Student: The target is a peptidase A2 domain-containing protein from Bacteroidota, possibly just one domain: MAKIPVELIELEHHNYHLLVQGKFEDGEKGYWIIDTGASKTVFDKKLEQYYTLVEPASDEEYQSAGISEGMVETGVGELQAMAFGKLKIKAQKVALINLEHVNEIYRKYRDVRICGLLGSDLLKKYQCVIDYKYETISFSRPRK

The starting binder is a nanobody: EVQLVESGGGLVQAGGSLRLSCVASGINLENRLLAWYRQPPGNERDWVATILPQLRFYADSVKGRFTVSRDNAKNTLYLQMNSLEPEDTATYYCWDSDYNIWGQGTLVTVSS

How does it sit?

Tutor: The structures and binding effects are all predictions and may be mistaken. Numbering runs sequentially along each chain, without an antibody scheme. In the binder's CDR2, L52 lies against target V102 and L117, L55 against target H17, I33, D35 and L117, and F57 against target L11, H17, I105 and Y106. Binder L33, W47, T50 and W95 gather around target H101. Each design is compared with the parent sequence, the best so far.

Student: What do L55D and W95D do together?

Tutor: Predicted affinity is far lower. Binder L55 sits by target I33 and L117, and W95 by target H101, but with the aspartates no reliable pose emerges. Burying charges probably costs too much, though neither change is isolated.

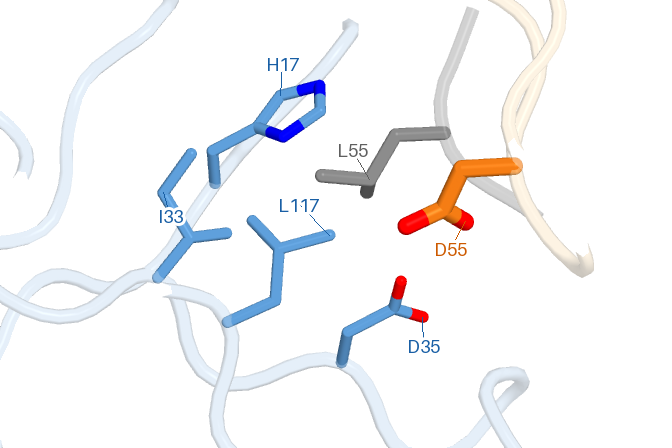
L55D with target H17, I33, D35 and L117, showing the old side chain in gray, the new in orange and target residues in blue. Dashes in these pictures mark polar contacts in a single prediction; the text follows the consensus of the predictions, so the two can differ.

Student: And R56T, in CDR2?

Tutor: The modelled interaction gets weaker. Arginine only grazes target E12, N15 and H17, while threonine makes a backbone hydrogen bond to N15. These contacts don't explain the loss.

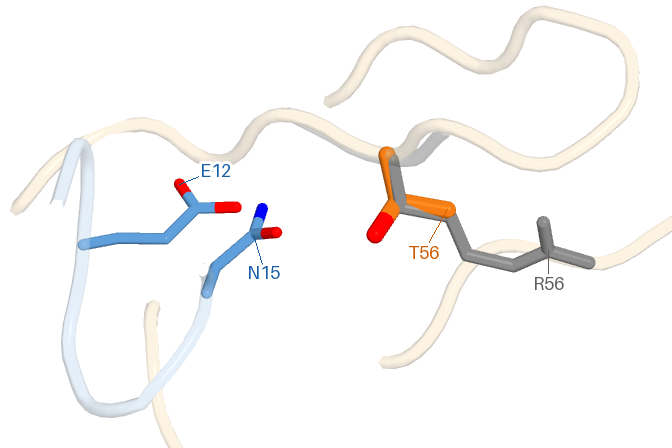
R56T beside target E12 and N15.

Student: What about F57R?

Tutor: It is predicted to be very harmful. Phenylalanine rests among target L11, H17, I105 and Y106, and the arginine design cannot be placed with confidence. This largely nonpolar patch probably accommodates charge poorly.

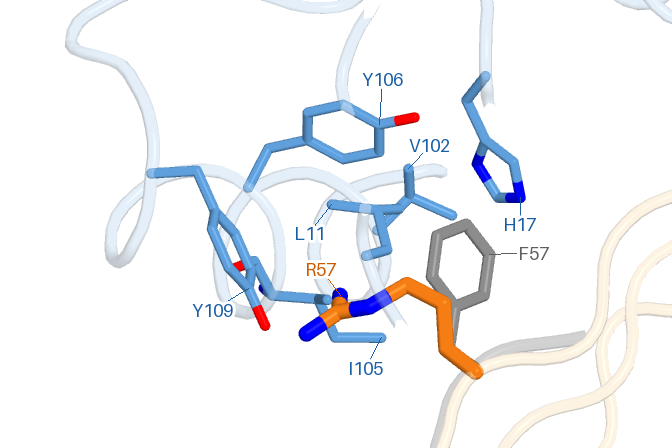
F57R overlaid on the earlier pose, with target L11, H17, I105 and Y106.

Student: How does A35L in CDR1 fare?

Tutor: Predicted affinity decreases. Leucine presses against target H101, which alanine hardly reaches, and binder Q54 gains contact with target D35. The extra bulk may crowd an already surrounded histidine.

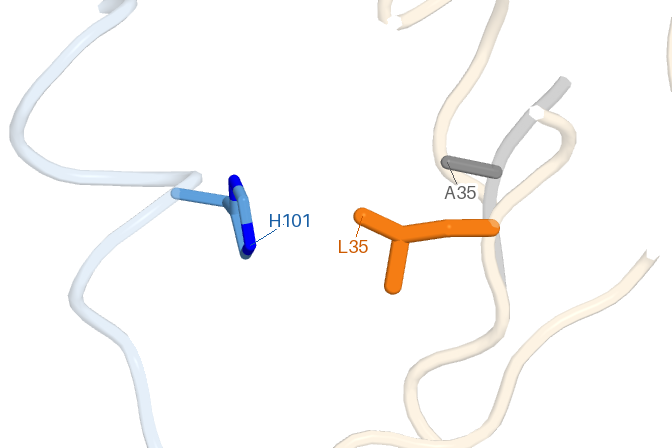
A35L next to target H101.

Student: Suppose P53K comes with S97H?

Tutor: The predicted effect is positive, and both enter the parent sequence. In CDR2, lysine keeps proline's contact with target A38 and adds L117. In CDR3, serine skims target I97 and N98, whereas histidine rests against N98 and H101. Elsewhere, binder N31 gains target S68 and M71, while binder L52 loses target V102. Longer side chains may fill the interface better, but this pair alone can't divide the credit.

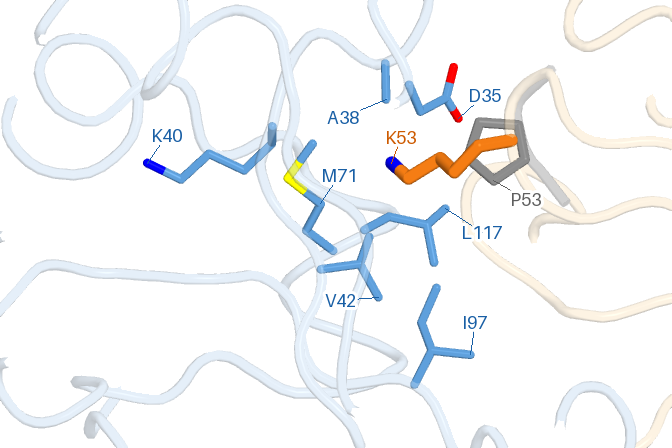
P53K near target A38, V42 and L117.

Student: What happens with Y58H in CDR2?

Tutor: It is predicted to be harmless, but offers no clear gain and isn't kept. Histidine retains tyrosine's contact with target E12 and adds hydrogen bonding there. Binder N31 and R32 lose contacts with target S68, M71 and T74, perhaps offsetting that.

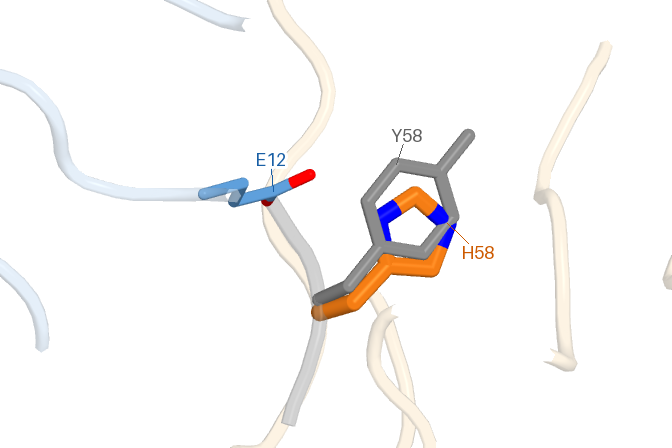
Y58H beside target E12.

Student: And N28V with L55Q?

Tutor: Predicted affinity is lower. In CDR1, valine preserves the backbone hydrogen bond to target E73 and touches G70. Glutamine stays in leucine's site, adding hydrogen bonds to target H17 and D35. Those may not repay burying a polar amide by target I33 and L117, although either change could be responsible.

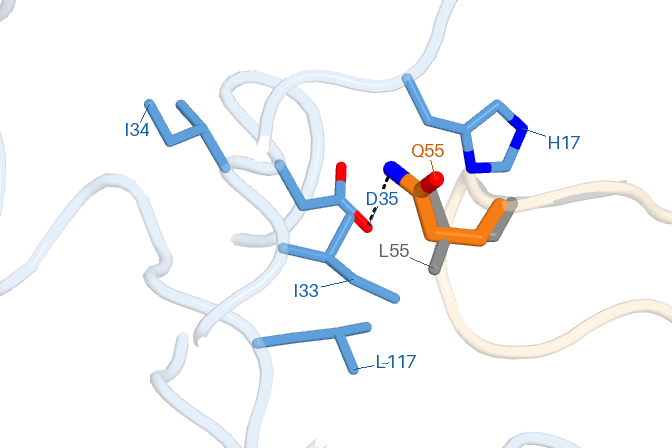
L55Q among target H17, I33, D35 and L117.

Student: What does H97Y do?

Tutor: Its predicted effect is negative. Tyrosine keeps histidine's contacts with target N98 and H101 and hydrogen-bonds to N98, but binder N31 and R32 lose their hold on target S68, M71 and T74. The larger ring may shift the binder enough to loosen CDR1.

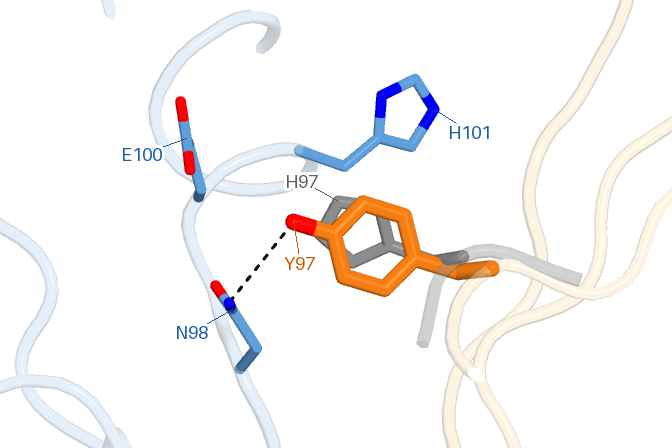
H97Y with target N98, E100 and H101.

Student: How about L52W?

Tutor: The modelled interaction gets much weaker. Leucine touches target I97 and L117, whereas tryptophan meets V42, L99, V102 and L117. Meanwhile binder N28 and N31 lose contacts. The bulky ring plausibly wedges CDR1 away, so a local gain can cost the wider fit.

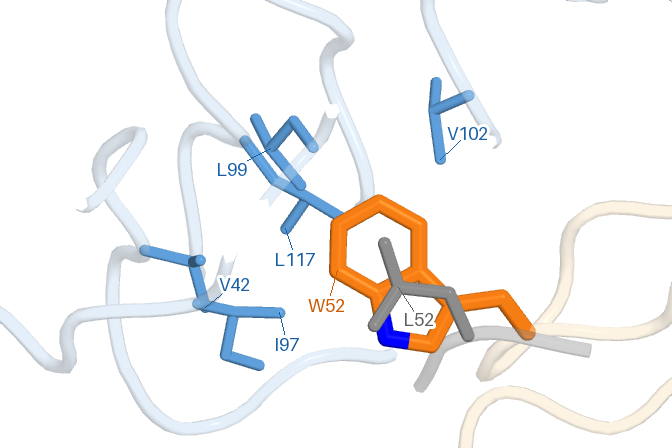
L52W among target V42, I97, L99, V102 and L117.

Student: What if H97S restores the serine?

Tutor: Predicted affinity decreases sharply. Without histidine against target N98 and H101, the binder has no dependable pose. This isolates binder H97 as important, at least alongside K53, and suggests that its size suits the site better than serine's or tyrosine's.

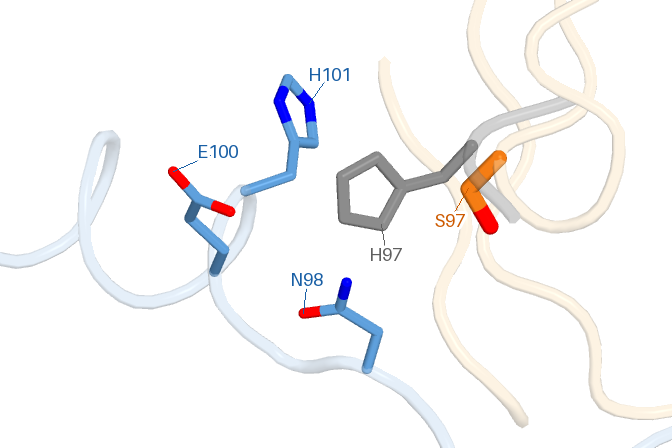
H97S overlaid on the earlier pose, with target N98, E100 and H101.

Student: And L52F together with H97Y?

Tutor: The pair is predicted to be very harmful. The parent's leucine meets target I97 and L117, and its histidine target N98 and H101, but this design's placement is uncertain. H97Y alone costs less, suggesting that an aromatic ring at binder position 52 again fits poorly.

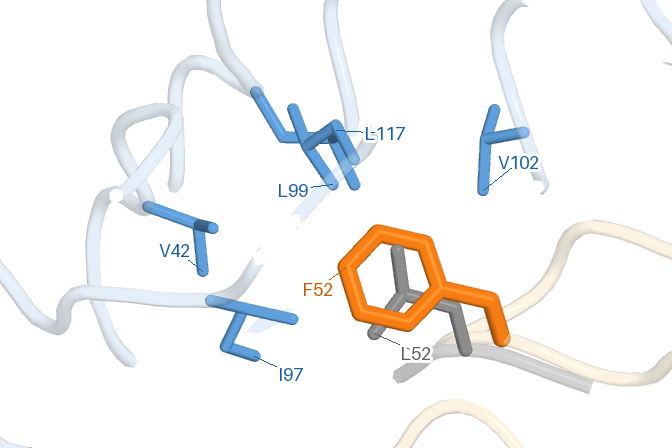
L52F among target V42, I97, L99, V102 and L117.

Student: What comes of Q54S, in CDR2?

Tutor: Predicted affinity increases, so it joins the parent sequence. Glutamine simply leans on target G37. Serine keeps that contact and hydrogen-bonds to target D35 and the G37 backbone. Its short side chain probably lets the binder settle closer to this loop.

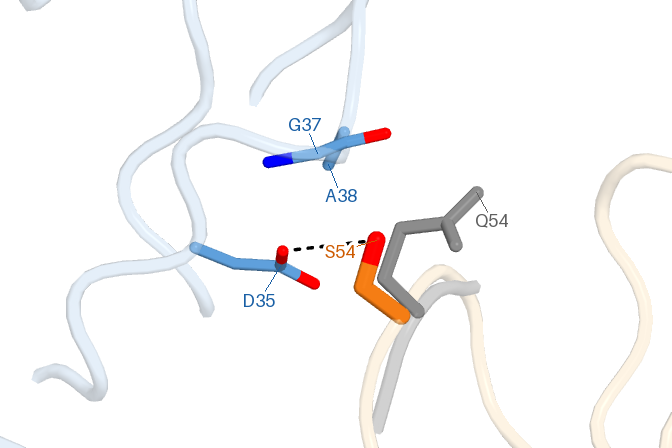
Q54S beside target D35, G37 and A38.

Student: How do S54E and Y58V fare?

Tutor: The predicted effect is strongly negative. Glutamate keeps the backbone hydrogen bond to target D35 but loses serine's other bonds, and its charge may repel that aspartate. Valine still touches target E12, without tyrosine's backbone bond. Either change could account for the drop.

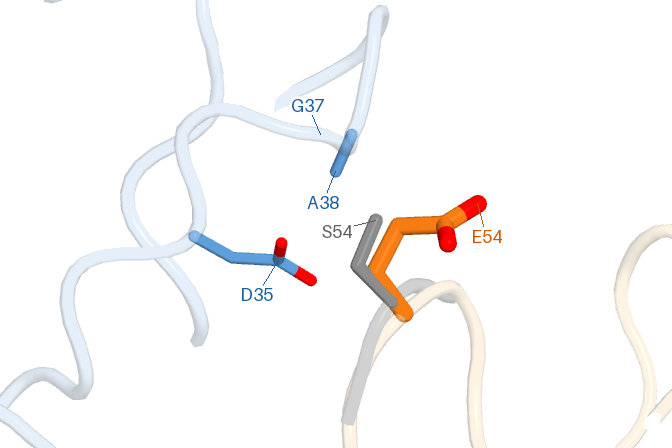
S54E beside target D35, G37 and A38.

Student: What about L55H with Y58N?

Tutor: The modelled interaction gets weaker. Histidine hydrogen-bonds to target D35 and the I34 backbone but gives up leucine's contact with target L117. Asparagine scarcely reaches target E12, where tyrosine makes a backbone bond. Lost packing may outweigh the new polar contacts, though the changes aren't separated.

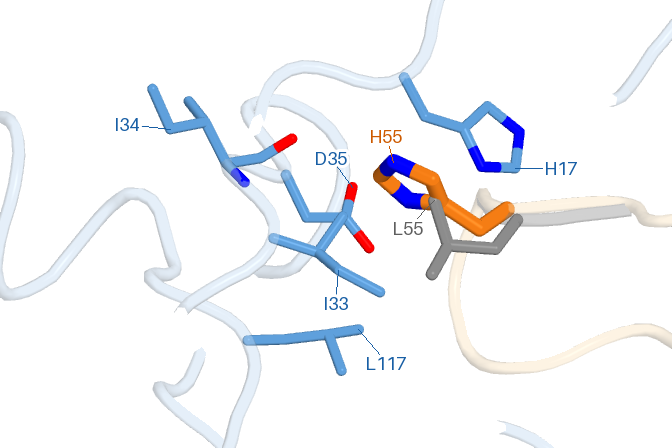
L55H among target H17, I33, I34, D35 and L117.

Student: And L33I with F57Q?

Tutor: Predicted affinity is far lower. In the parent, CDR1's L33 touches target H101, and binder F57 covers target L11, H17, V102, I105 and Y106. The new design finds no convincing pose. Losing the ring is a likely cause, given F57R, but L33I may contribute.

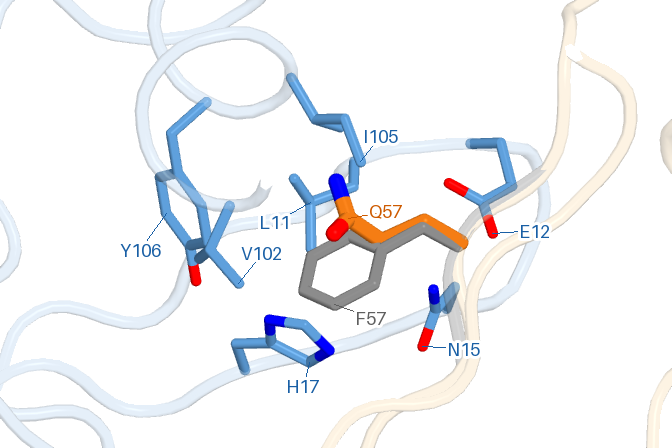
F57Q overlaid on the earlier pose, with target L11, H17, V102, I105 and Y106.

Student: What does E30A in CDR1 do?

Tutor: Predicted affinity is essentially unchanged, and the parent sequence stays. Glutamate only brushes target S68, and alanine has no consistent partner. Neighbouring binder N28, N31 and R32 lose contacts too, so losing CDR1 contacts isn't always costly.

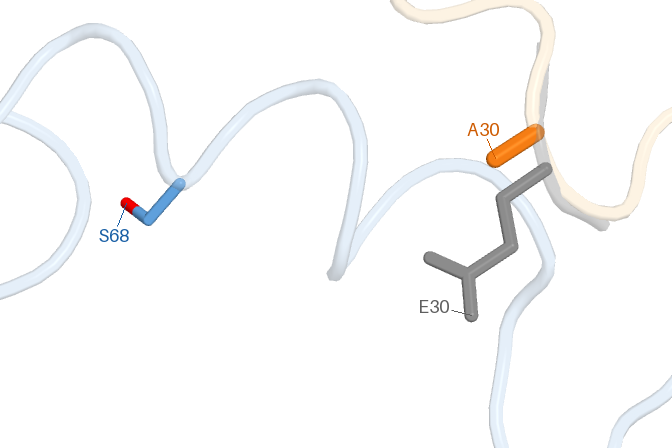
E30A near target S68.

Student: How about Y58W with D98E?

Tutor: The modelled interaction gets stronger, and both are kept. Tryptophan preserves tyrosine's contacts with target E12 and extends to N15. In CDR3, aspartate hardly reaches target T74 and N98, while the longer glutamate rests on T74 and forms a salt bridge with target K45. Binder R32 also gains a salt bridge with target E73. Added reach may help at either position.

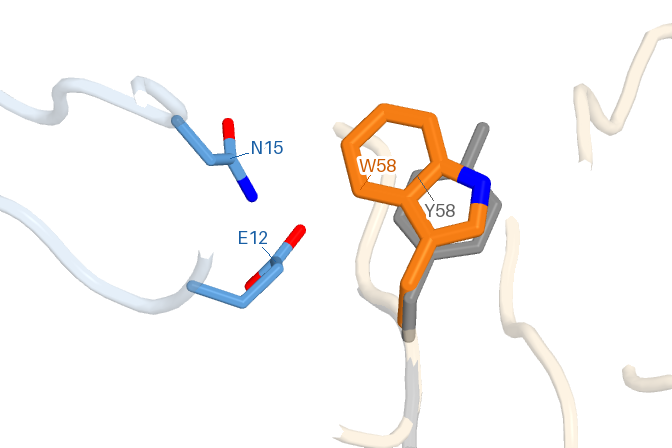
Y58W beside target E12 and N15.

Student: And L52S with S54A?

Tutor: Predicted affinity decreases greatly. Leucine's contacts with target I97 and L117, and serine's bonds to target D35 and G37, give way to an uncertain pose. Removing both a nonpolar anchor and a hydroxyl may undo CDR2's fit, in unknown proportions.

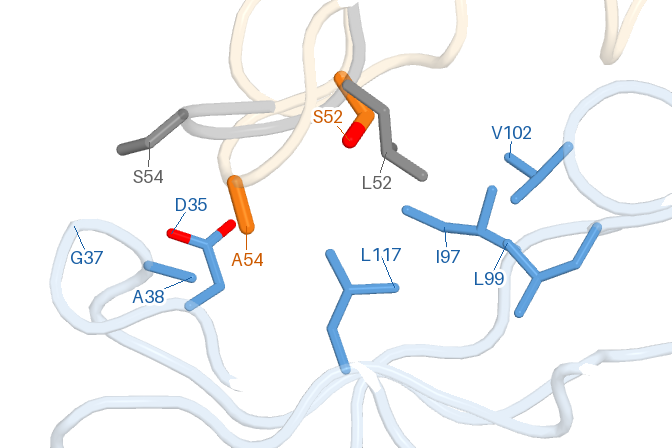
L52S and S54A overlaid on the earlier pose, with target D35, G37, I97 and L117.

Student: Which design is best overall?

Tutor: The one carrying P53K, Q54S, Y58W, S97H and D98E, with a confidently modelled interface and far higher predicted affinity than the start: EVQLVESGGGLVQAGGSLRLSCVASGINLENRLLAWYRQPPGNERDWVATILKSLRFWADSVKGRFTVSRDNAKNTLYLQMNSLEPEDTATYYCWDHEYNIWGQGTLVTVSS

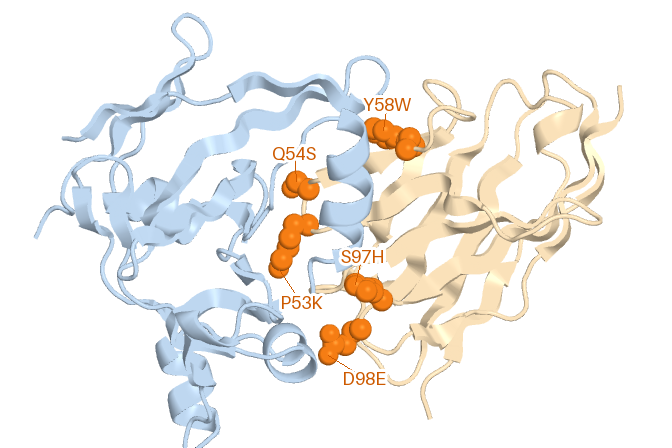
The whole final complex, with the target pale blue, the binder pale orange and side chains that differ from the start as orange spheres.

Student: So what does this target want from a binder?

Tutor: The predictions favor a nonpolar CDR2 core: leucine at 52 against target I97 and L117, leucine at 55 against target I33 and L117, and phenylalanine at 57 against target L11, I105 and Y106. Around it, they favor a small hydrogen-bonding serine at 54 by target D35 and G37, histidine at 97 by target N98, and arginine over threonine at 56. Binder L33, W47, T50 and W95 remain around target H101. The long side chains of binder K53 and E98 and the broad ring of W58 appear to suit their sites, though each arrives in a paired change.

They disfavor charged or polar replacements in that core, aromatic bulk at binder position 52, leucine at 35, serine or tyrosine at 97, and probably an acid facing target D35. Extra hydrogen bonds alone don't ensure higher predicted affinity, and seem most useful when the nonpolar core stays intact.